Scientist: What surface of the target does the binder cover?

Colleague: A mostly helical face of an acyl carrier protein from a Burkholderiales bacterium, where exposed hydrophobic side chains lie between polar and charged ones. The structures and binding effects we discuss are all calculated, and none is measured.

Scientist: Here are the sequences.

Target: MLTVDALAVRGIIAEGLEAGAVGIINEIRVREAFFAGTWDIRIADLDMDSLARMELSMAIEIALGVSLAASDFDRYATLGELVDMLVERTNA

Starting binder, an 86-residue minibinder: NRLRNYYRRLLNLLTLILDRAERRGASVSEEIRERVATLIEQFDDAEEKYEYYNEMAGDDDDDVDEEFSEVLKALADEAEEIFDAI

Modelled complex:
């Protein structure tokens, strides 16, 4: 189910960002817009450090089975692009 | 304390790096295995610095905080290189 898959992926990313101390994801308006898909947050604006990138990568791998290098986040401009890629790979 | 929590998160990540390397098995090169072993030794050395930081942290010494922060950043950067290599 496509809508459930996208919501699940966004949930995994939000939890991973929270665990990695990326505090913007806990702001209520940002969080609501992220889950609604109405604001496409730029990955560069998250200011993830090395630890946060590795923690997000592991959260994705554990939950979805998709292996990402910590440097792979540089290949996506926005969280929406990352979500779209993850949904596509988990449905393949 | 923020630096202590960062150290604990990084130490937990070392466990995940080792687990990732184990899942990749024979495809992990000998060079990467040596870098992992070196990283483990660096964490052992960092434990001594962590204990020194704990002794000094109540003195509000910004130089001690900065020194330990630089140690943690170096560990995180090397860990990321290893993480991406496996």

How do they meet?

Colleague: The binder's first helix runs along target L51, M54 and M58, with arginines reaching target E55 and E61. Its third helix spans target S50 to S71. Each step changes the parent, meaning the best design so far.

Scientist: The first replacement is E80T, in the third helix. What happens?

Colleague: Predicted binding is much weaker. Binder E80 hydrogen-bonds to target S50, forms a salt bridge with R53 and rests against M54 and A70. Threonine, short and uncharged, keeps only M54. Nearby, binder D77 loses its bond to S50 and binder A79 leaves M54, suggesting that glutamate's reach and charge steady this whole stretch.

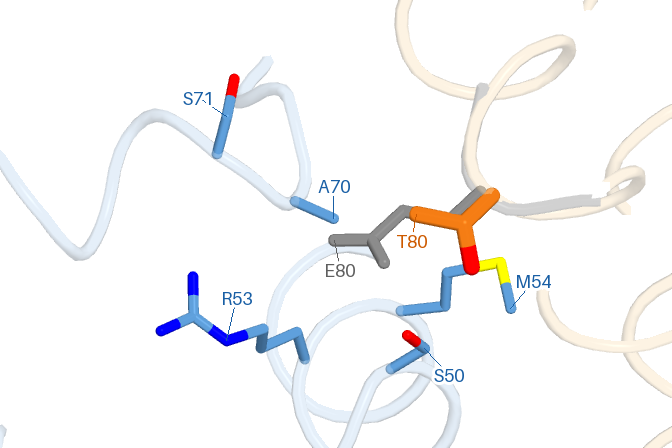
E80T by target S50, R53, M54, A70 and S71, with the old side chain gray, the new one orange and target residues blue. Only one of the repeated predictions is pictured each time, with dashes for its possible hydrogen bonds; a bond that most other predictions lack is treated as absent in the text.

Scientist: What about D84G, a turn further along?

Colleague: It is predicted to bind far more weakly, with no reliable docking arrangement. Binder D84 sits against target A69 and A70, hydrogen-bonding to the backbone of A70 and S71 and to the S71 side chain. Aspartate suits exposed backbone amides, so glycine probably removes an anchor, and may also loosen the helix.

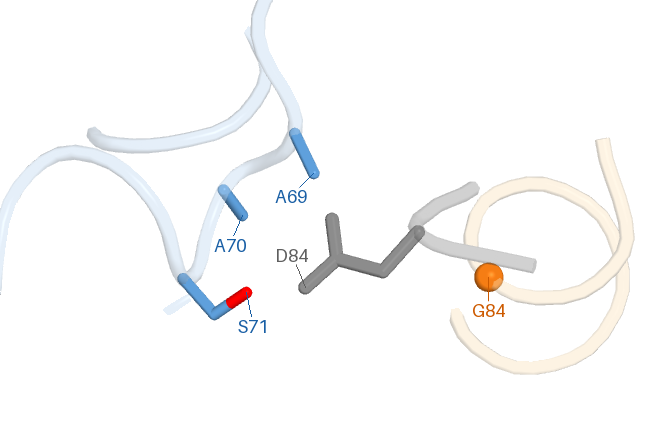
D84G beside target A69, A70 and S71.

Scientist: And R20E/D77S/F83I together?

Colleague: Predicted binding falls sharply, and the binder's placement becomes uncertain. In the parent, R20 pairs with target E61, D77 bonds to target S50, and F83 covers target M54, S57, M58 and A70. A reversed charge, a shorter polar group and a missing ring could each contribute.

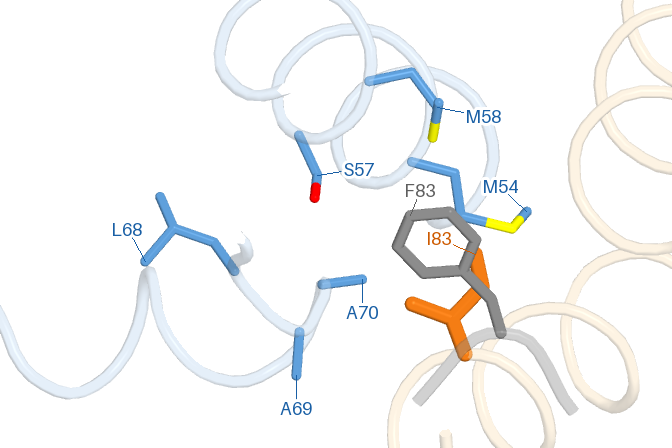
F83I, overlaid on the earlier design's pose, near target M54, S57, M58 and A70.

Scientist: How does A76Y/E80D/D84E do?

Colleague: Predicted binding is far weaker, without a dependable model of the complex. Binder A76 only grazes target S50 and M54, where tyrosine might crowd. The acids keep their charge but change length, which could misalign them with target R53 and S71. This step cannot separate those effects.

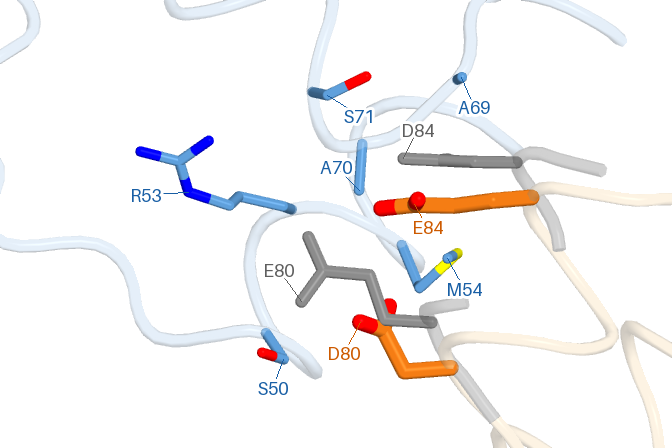
E80D/D84E near target S50, R53, M54, A70 and S71.

Scientist: What does L16M do in the first helix?

Colleague: Predicted binding is essentially unchanged, and the parent stays. Leucine and methionine both lie against target M58, so either hydrophobic chain seems adequate.

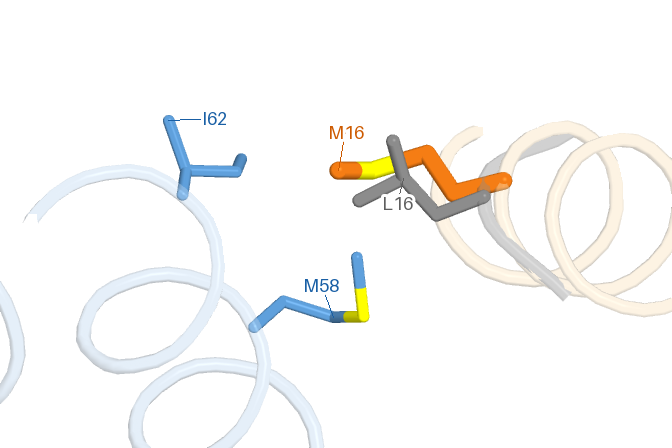
L16M beside target M58 and I62.

Scientist: Next is L13Y/R20W/D84P.

Colleague: That variant is predicted to bind much more weakly and finds no convincing position. Binder L13 rests on target L51 and M54, where tyrosine may be too bulky. Tryptophan cannot reproduce the salt bridge to target E61, and proline lacks the carboxylate that meets target A70 and S71. Their individual costs are unknown.

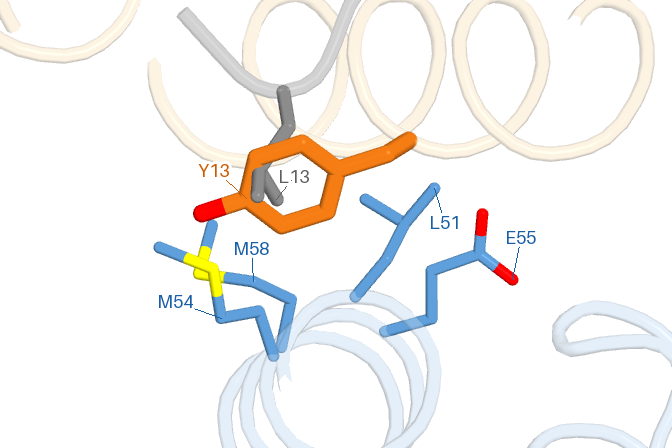
L13Y among target L51, M54, E55 and M58.

Scientist: And L13I/R20M/F83T at similar sites?

Colleague: Predicted binding is much weaker. Binder I13 adds target E55 and M58 to leucine's contacts, and binder R9 gains a salt bridge to target D49. However, M20 merely leans on target M58 and E61 without charge pairing, and T83 hardly reaches target M54. Binder D77 also loses target S50, while E80 loses R53 and A70. The losses apparently outweigh the gains.

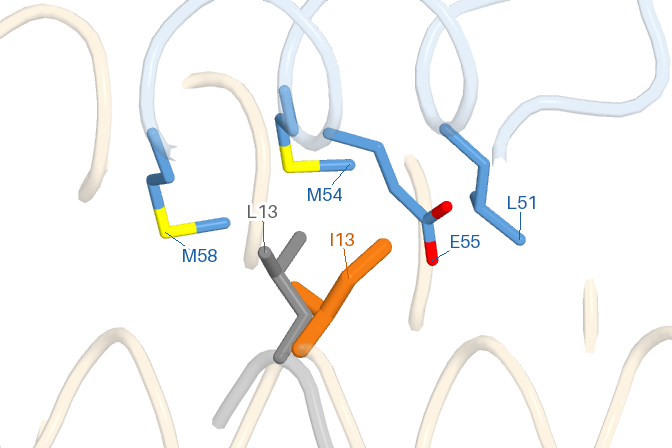
L13I among target L51, M54, E55 and M58.

Scientist: What about Y6L alone?

Colleague: It is predicted to bind more weakly, by a clear margin. Leucine still meets target L51, as tyrosine does. Binder A76 now touches L51 too, and binder R9 pairs with target D49, so the contacts don't explain the decline.

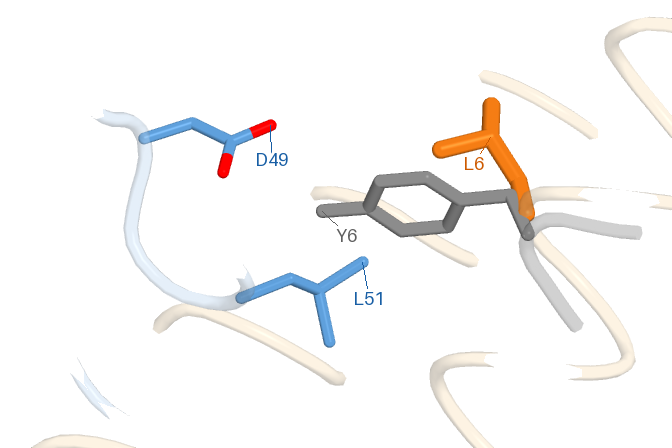
Y6L beside target D49 and L51.

Scientist: And Y6F, which keeps the ring?

Colleague: Predicted binding is far weaker. Phenylalanine stays on target L51, but binder R9 trades its salt bridge with target E55 for one with D49, and binder A79 loses target M54. Tyrosine's hydroxyl may help set the geometry, although it shows no hydrogen bond to the target, and leucine lacks it too at less cost.

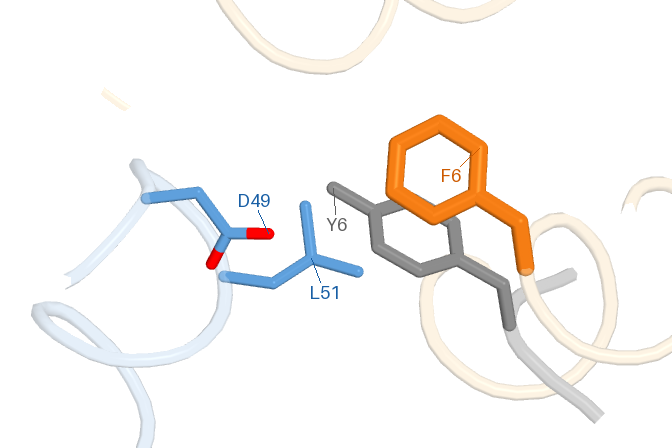
Y6F beside target D49 and L51.

Scientist: What happens with R20E by itself?

Colleague: Predicted binding drops steeply, and no trustworthy complex emerges. Binder R20 forms a salt bridge with target E61, so glutamate presumably turns attraction into repulsion. This reversal is damaging even without the replacements that accompany it earlier.

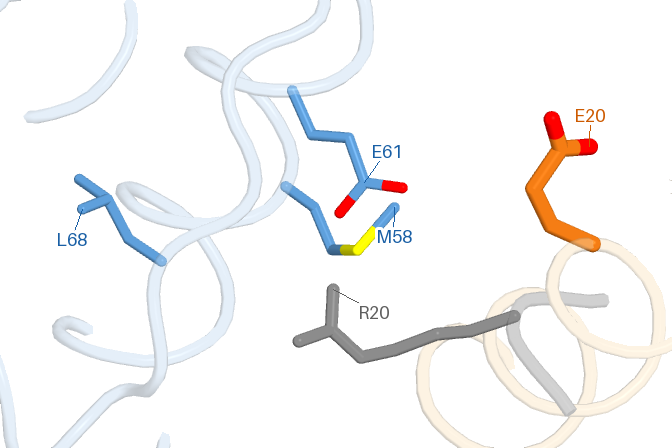
R20E, overlaid on the earlier design's pose, near target M58, E61 and L68.

Scientist: How about N1S/N5R/D60G?

Colleague: Predicted binding is clearly stronger, and this becomes the parent. Binder positions 1 and 60 lie in loops, without steady target contact before or after. Position 5, in the first helix, goes from no steady contact to brushing target E18, A19 and A21. Adding a positive charge and removing a negative one might suit this acidic target, but no single replacement can take the credit.

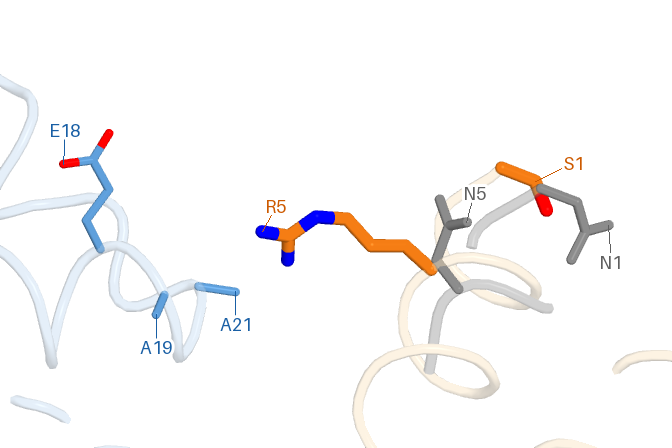
N5R/N1S, with target E18, A19 and A21.

Scientist: On that parent, what does R9K/L10P/E80R give?

Colleague: Much weaker predicted binding, with the docking unresolved. Binder R9 hydrogen-bonds to the backbone of target G20, lies against L51 and pairs with E55, a combination lysine may not manage. Proline could break the helix where binder L10 meets target L51, and R80 would put a positive charge near target R53. Any of these could be responsible.

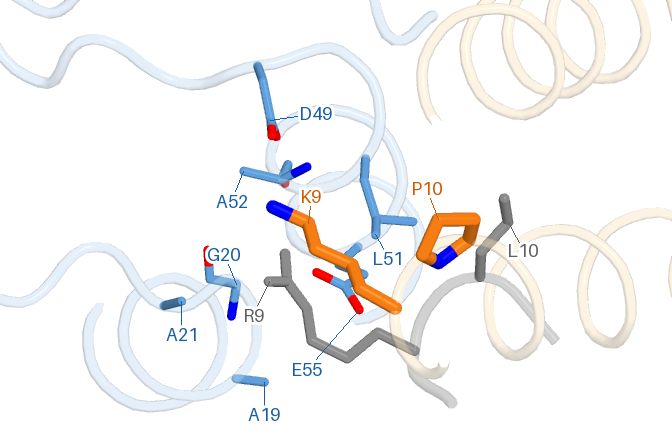
R9K/L10P, overlaid on the earlier design's pose, near target G20, L51 and E55.

Scientist: And R9H/A79I/F83L?

Colleague: It is predicted to bind far more weakly, and its position is unreliable. Histidine is shorter than arginine and mostly neutral, probably a poor partner for target E55. Binder A79 and F83 both touch target M54, so enlarging one while shrinking the other may spoil their shared fit. The effects remain entangled.

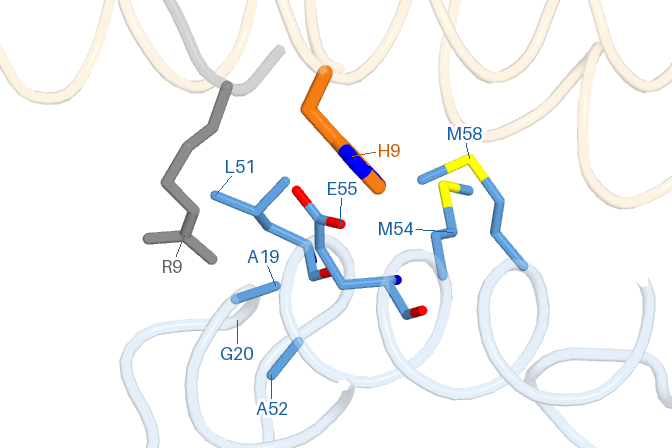
R9H near target G20, L51 and E55.

Scientist: Where does I17Y/D77N/E80T come out?

Colleague: Predicted binding is much weaker, with no settled arrangement. Binder I17 only skims target M54, and tyrosine adds bulk there. The other replacements remove the acids that bond to target S50. E80T is already costly alone, so this says little about its companions.

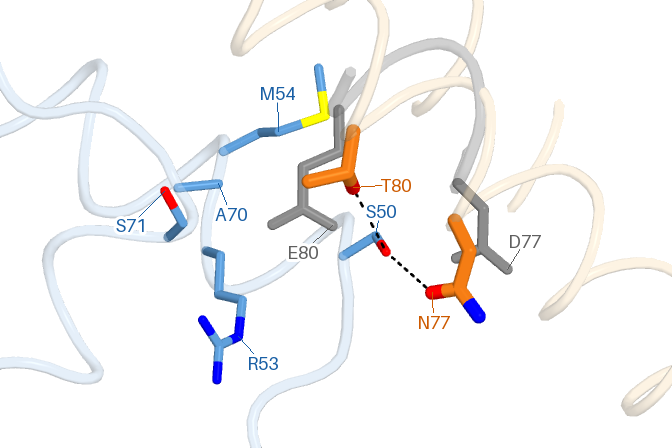
E80T/D77N near target S50, R53 and M54.

Scientist: What about L13V?

Colleague: It is predicted to bind more tightly, a clear gain, and is carried forward as the parent. Binder V13 keeps leucine's contacts with target L51 and M54 and adds E55 and M58. The smaller side chain may let the helices settle closer. Isoleucine reaches the same residues in L13I/R20M/F83T, where the other replacements may mask a benefit.

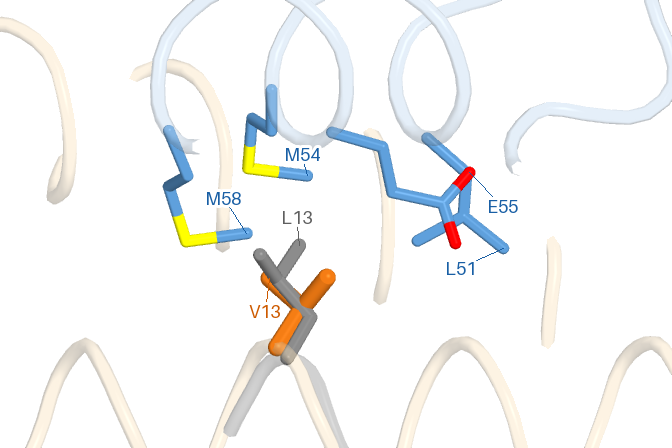
L13V among target L51, M54, E55 and M58.

Scientist: Then Y6N/I17T/E80I?

Colleague: Predicted binding is far weaker than the new parent's. Binder N6 scarcely touches target L51, and T17 has no steady contact. I80 rests on target S50 and M54 but lacks glutamate's hydrogen bond, salt bridge and A70 contact. Binder R9 packs less against target E55, and D84 loses its bond to the S71 side chain. A bond gained between binder R24 and target S67 apparently cannot compensate.

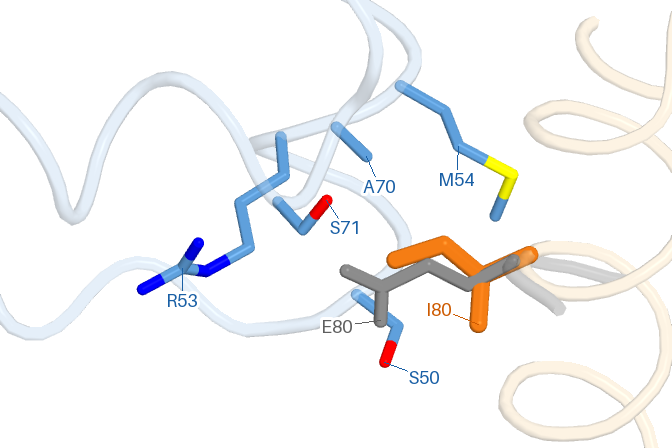
E80I near target S50, R53, M54, A70 and S71.

Scientist: How does L10Y/R20A/F83L fare?

Colleague: Predicted binding weakens greatly, leaving the binder without a credible placement. Tyrosine may crowd target L51, alanine cannot pair with target E61, and leucine offers less surface than binder F83, which now spans target M54, S57, M58, A69 and A70. None is tested alone.

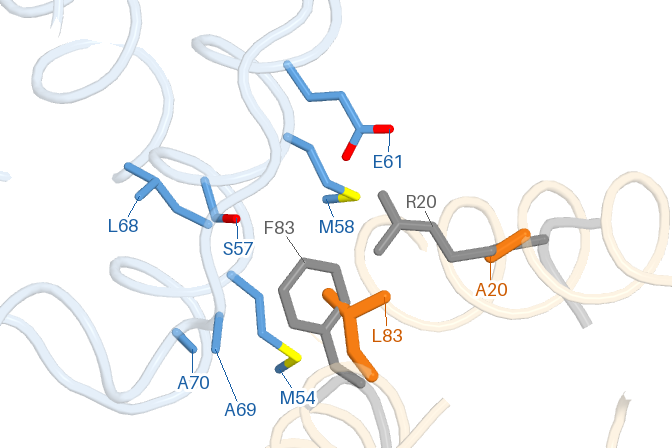
F83L/R20A, overlaid on the earlier design's pose, near target M54, M58, E61 and A70.

Scientist: And Y6R/E70A/D84N?

Colleague: It is predicted to bind more weakly, plainly though not drastically. Binder R6 exchanges packing on target L51 for a salt bridge with D49. Binder position 70 makes no steady target contact either way. N84 keeps target A69 and A70, including the backbone bond to A70, but loses the bonds to S71. Asparagine seems only a partial substitute, though position 6 may share the blame.

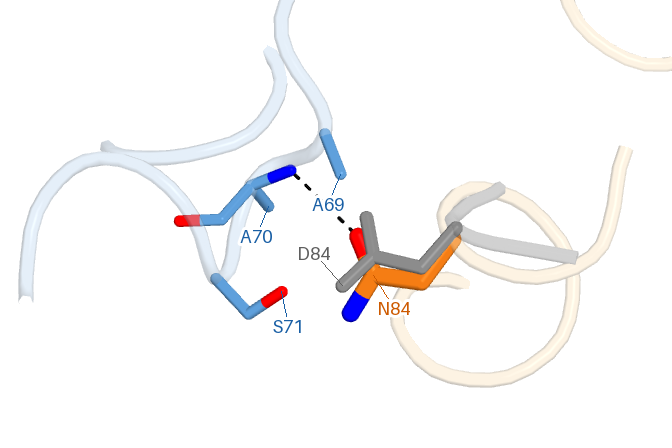
D84N beside target A69, A70 and S71.

Scientist: What about D77W/E80W/F83M?

Colleague: Predicted binding is much weaker. Binder W77 loses target S50, W80 retains packing without the bonds to target S50 and R53, and M83 holds only target M54. Binder V13 also slips off target L51 and M58, and D84 packs less on A70. Binder R23 and R24 pick up target E61 and S67, yet bulk seems a poor trade for well-placed acids and the phenyl ring.

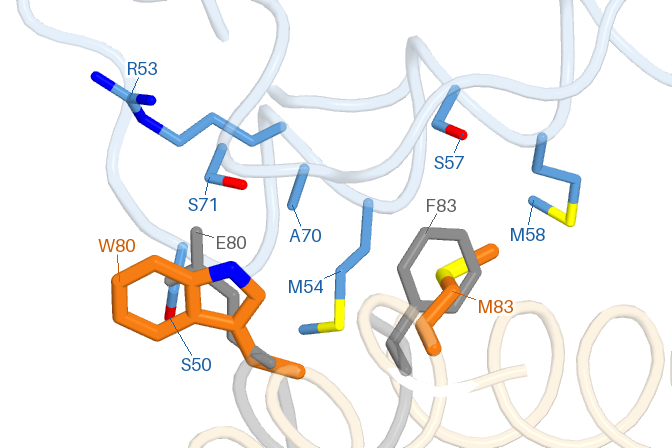
D77W/E80W/F83M at positions 80 and 83, near target S50, R53, M54, M58 and A70.

Scientist: Which design is best overall?

Colleague: The one carrying N1S/N5R/L13V/D60G. It is predicted to bind much more tightly than the starting binder, with a confidently modelled interface.

Final binder: SRLRRYYRRLLNVLTLILDRAERRGASVSEEIRERVATLIEQFDDAEEKYEYYNEMAGDGDDDVDEEFSEVLKALADEAEEIFDAI

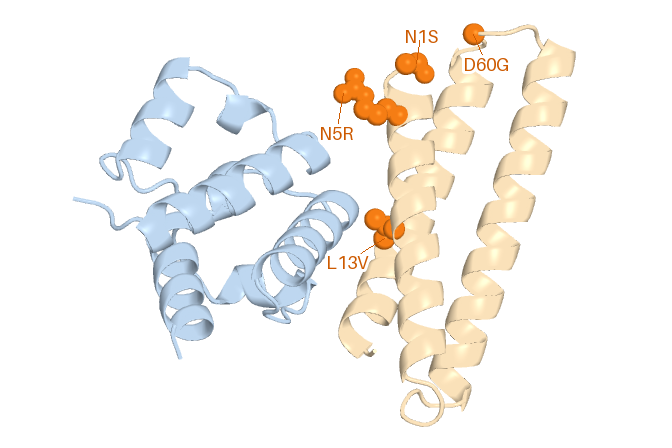
The whole final complex, with the target pale blue, the binder pale orange and side chains that differ from the start as orange spheres.

Scientist: So what does this target want from a binder?

Colleague: The predictions favor a hydrophobic center over target L51, M54 and M58, bordered by matched polar groups. In the binder's first helix, that means tyrosine at 6, leucine at 10, compact valine at 13, and leucine or methionine at 16. Arginines at 9 and 20 meet target E55 and E61, and another at 5 may help. In the third helix, they favor E80 for target S50 and R53, and D84 for target A70 and S71. D77, small A79 and aromatic F83 complete that surface, although the evidence for them comes from combined replacements.

The predictions argue against an acid facing target E61, against shortening or neutralizing binder E80, and against glycine at 84. Prolines in the contacting helices and bulky additions also look risky, and even a change as modest as Y6F can carry a large predicted cost.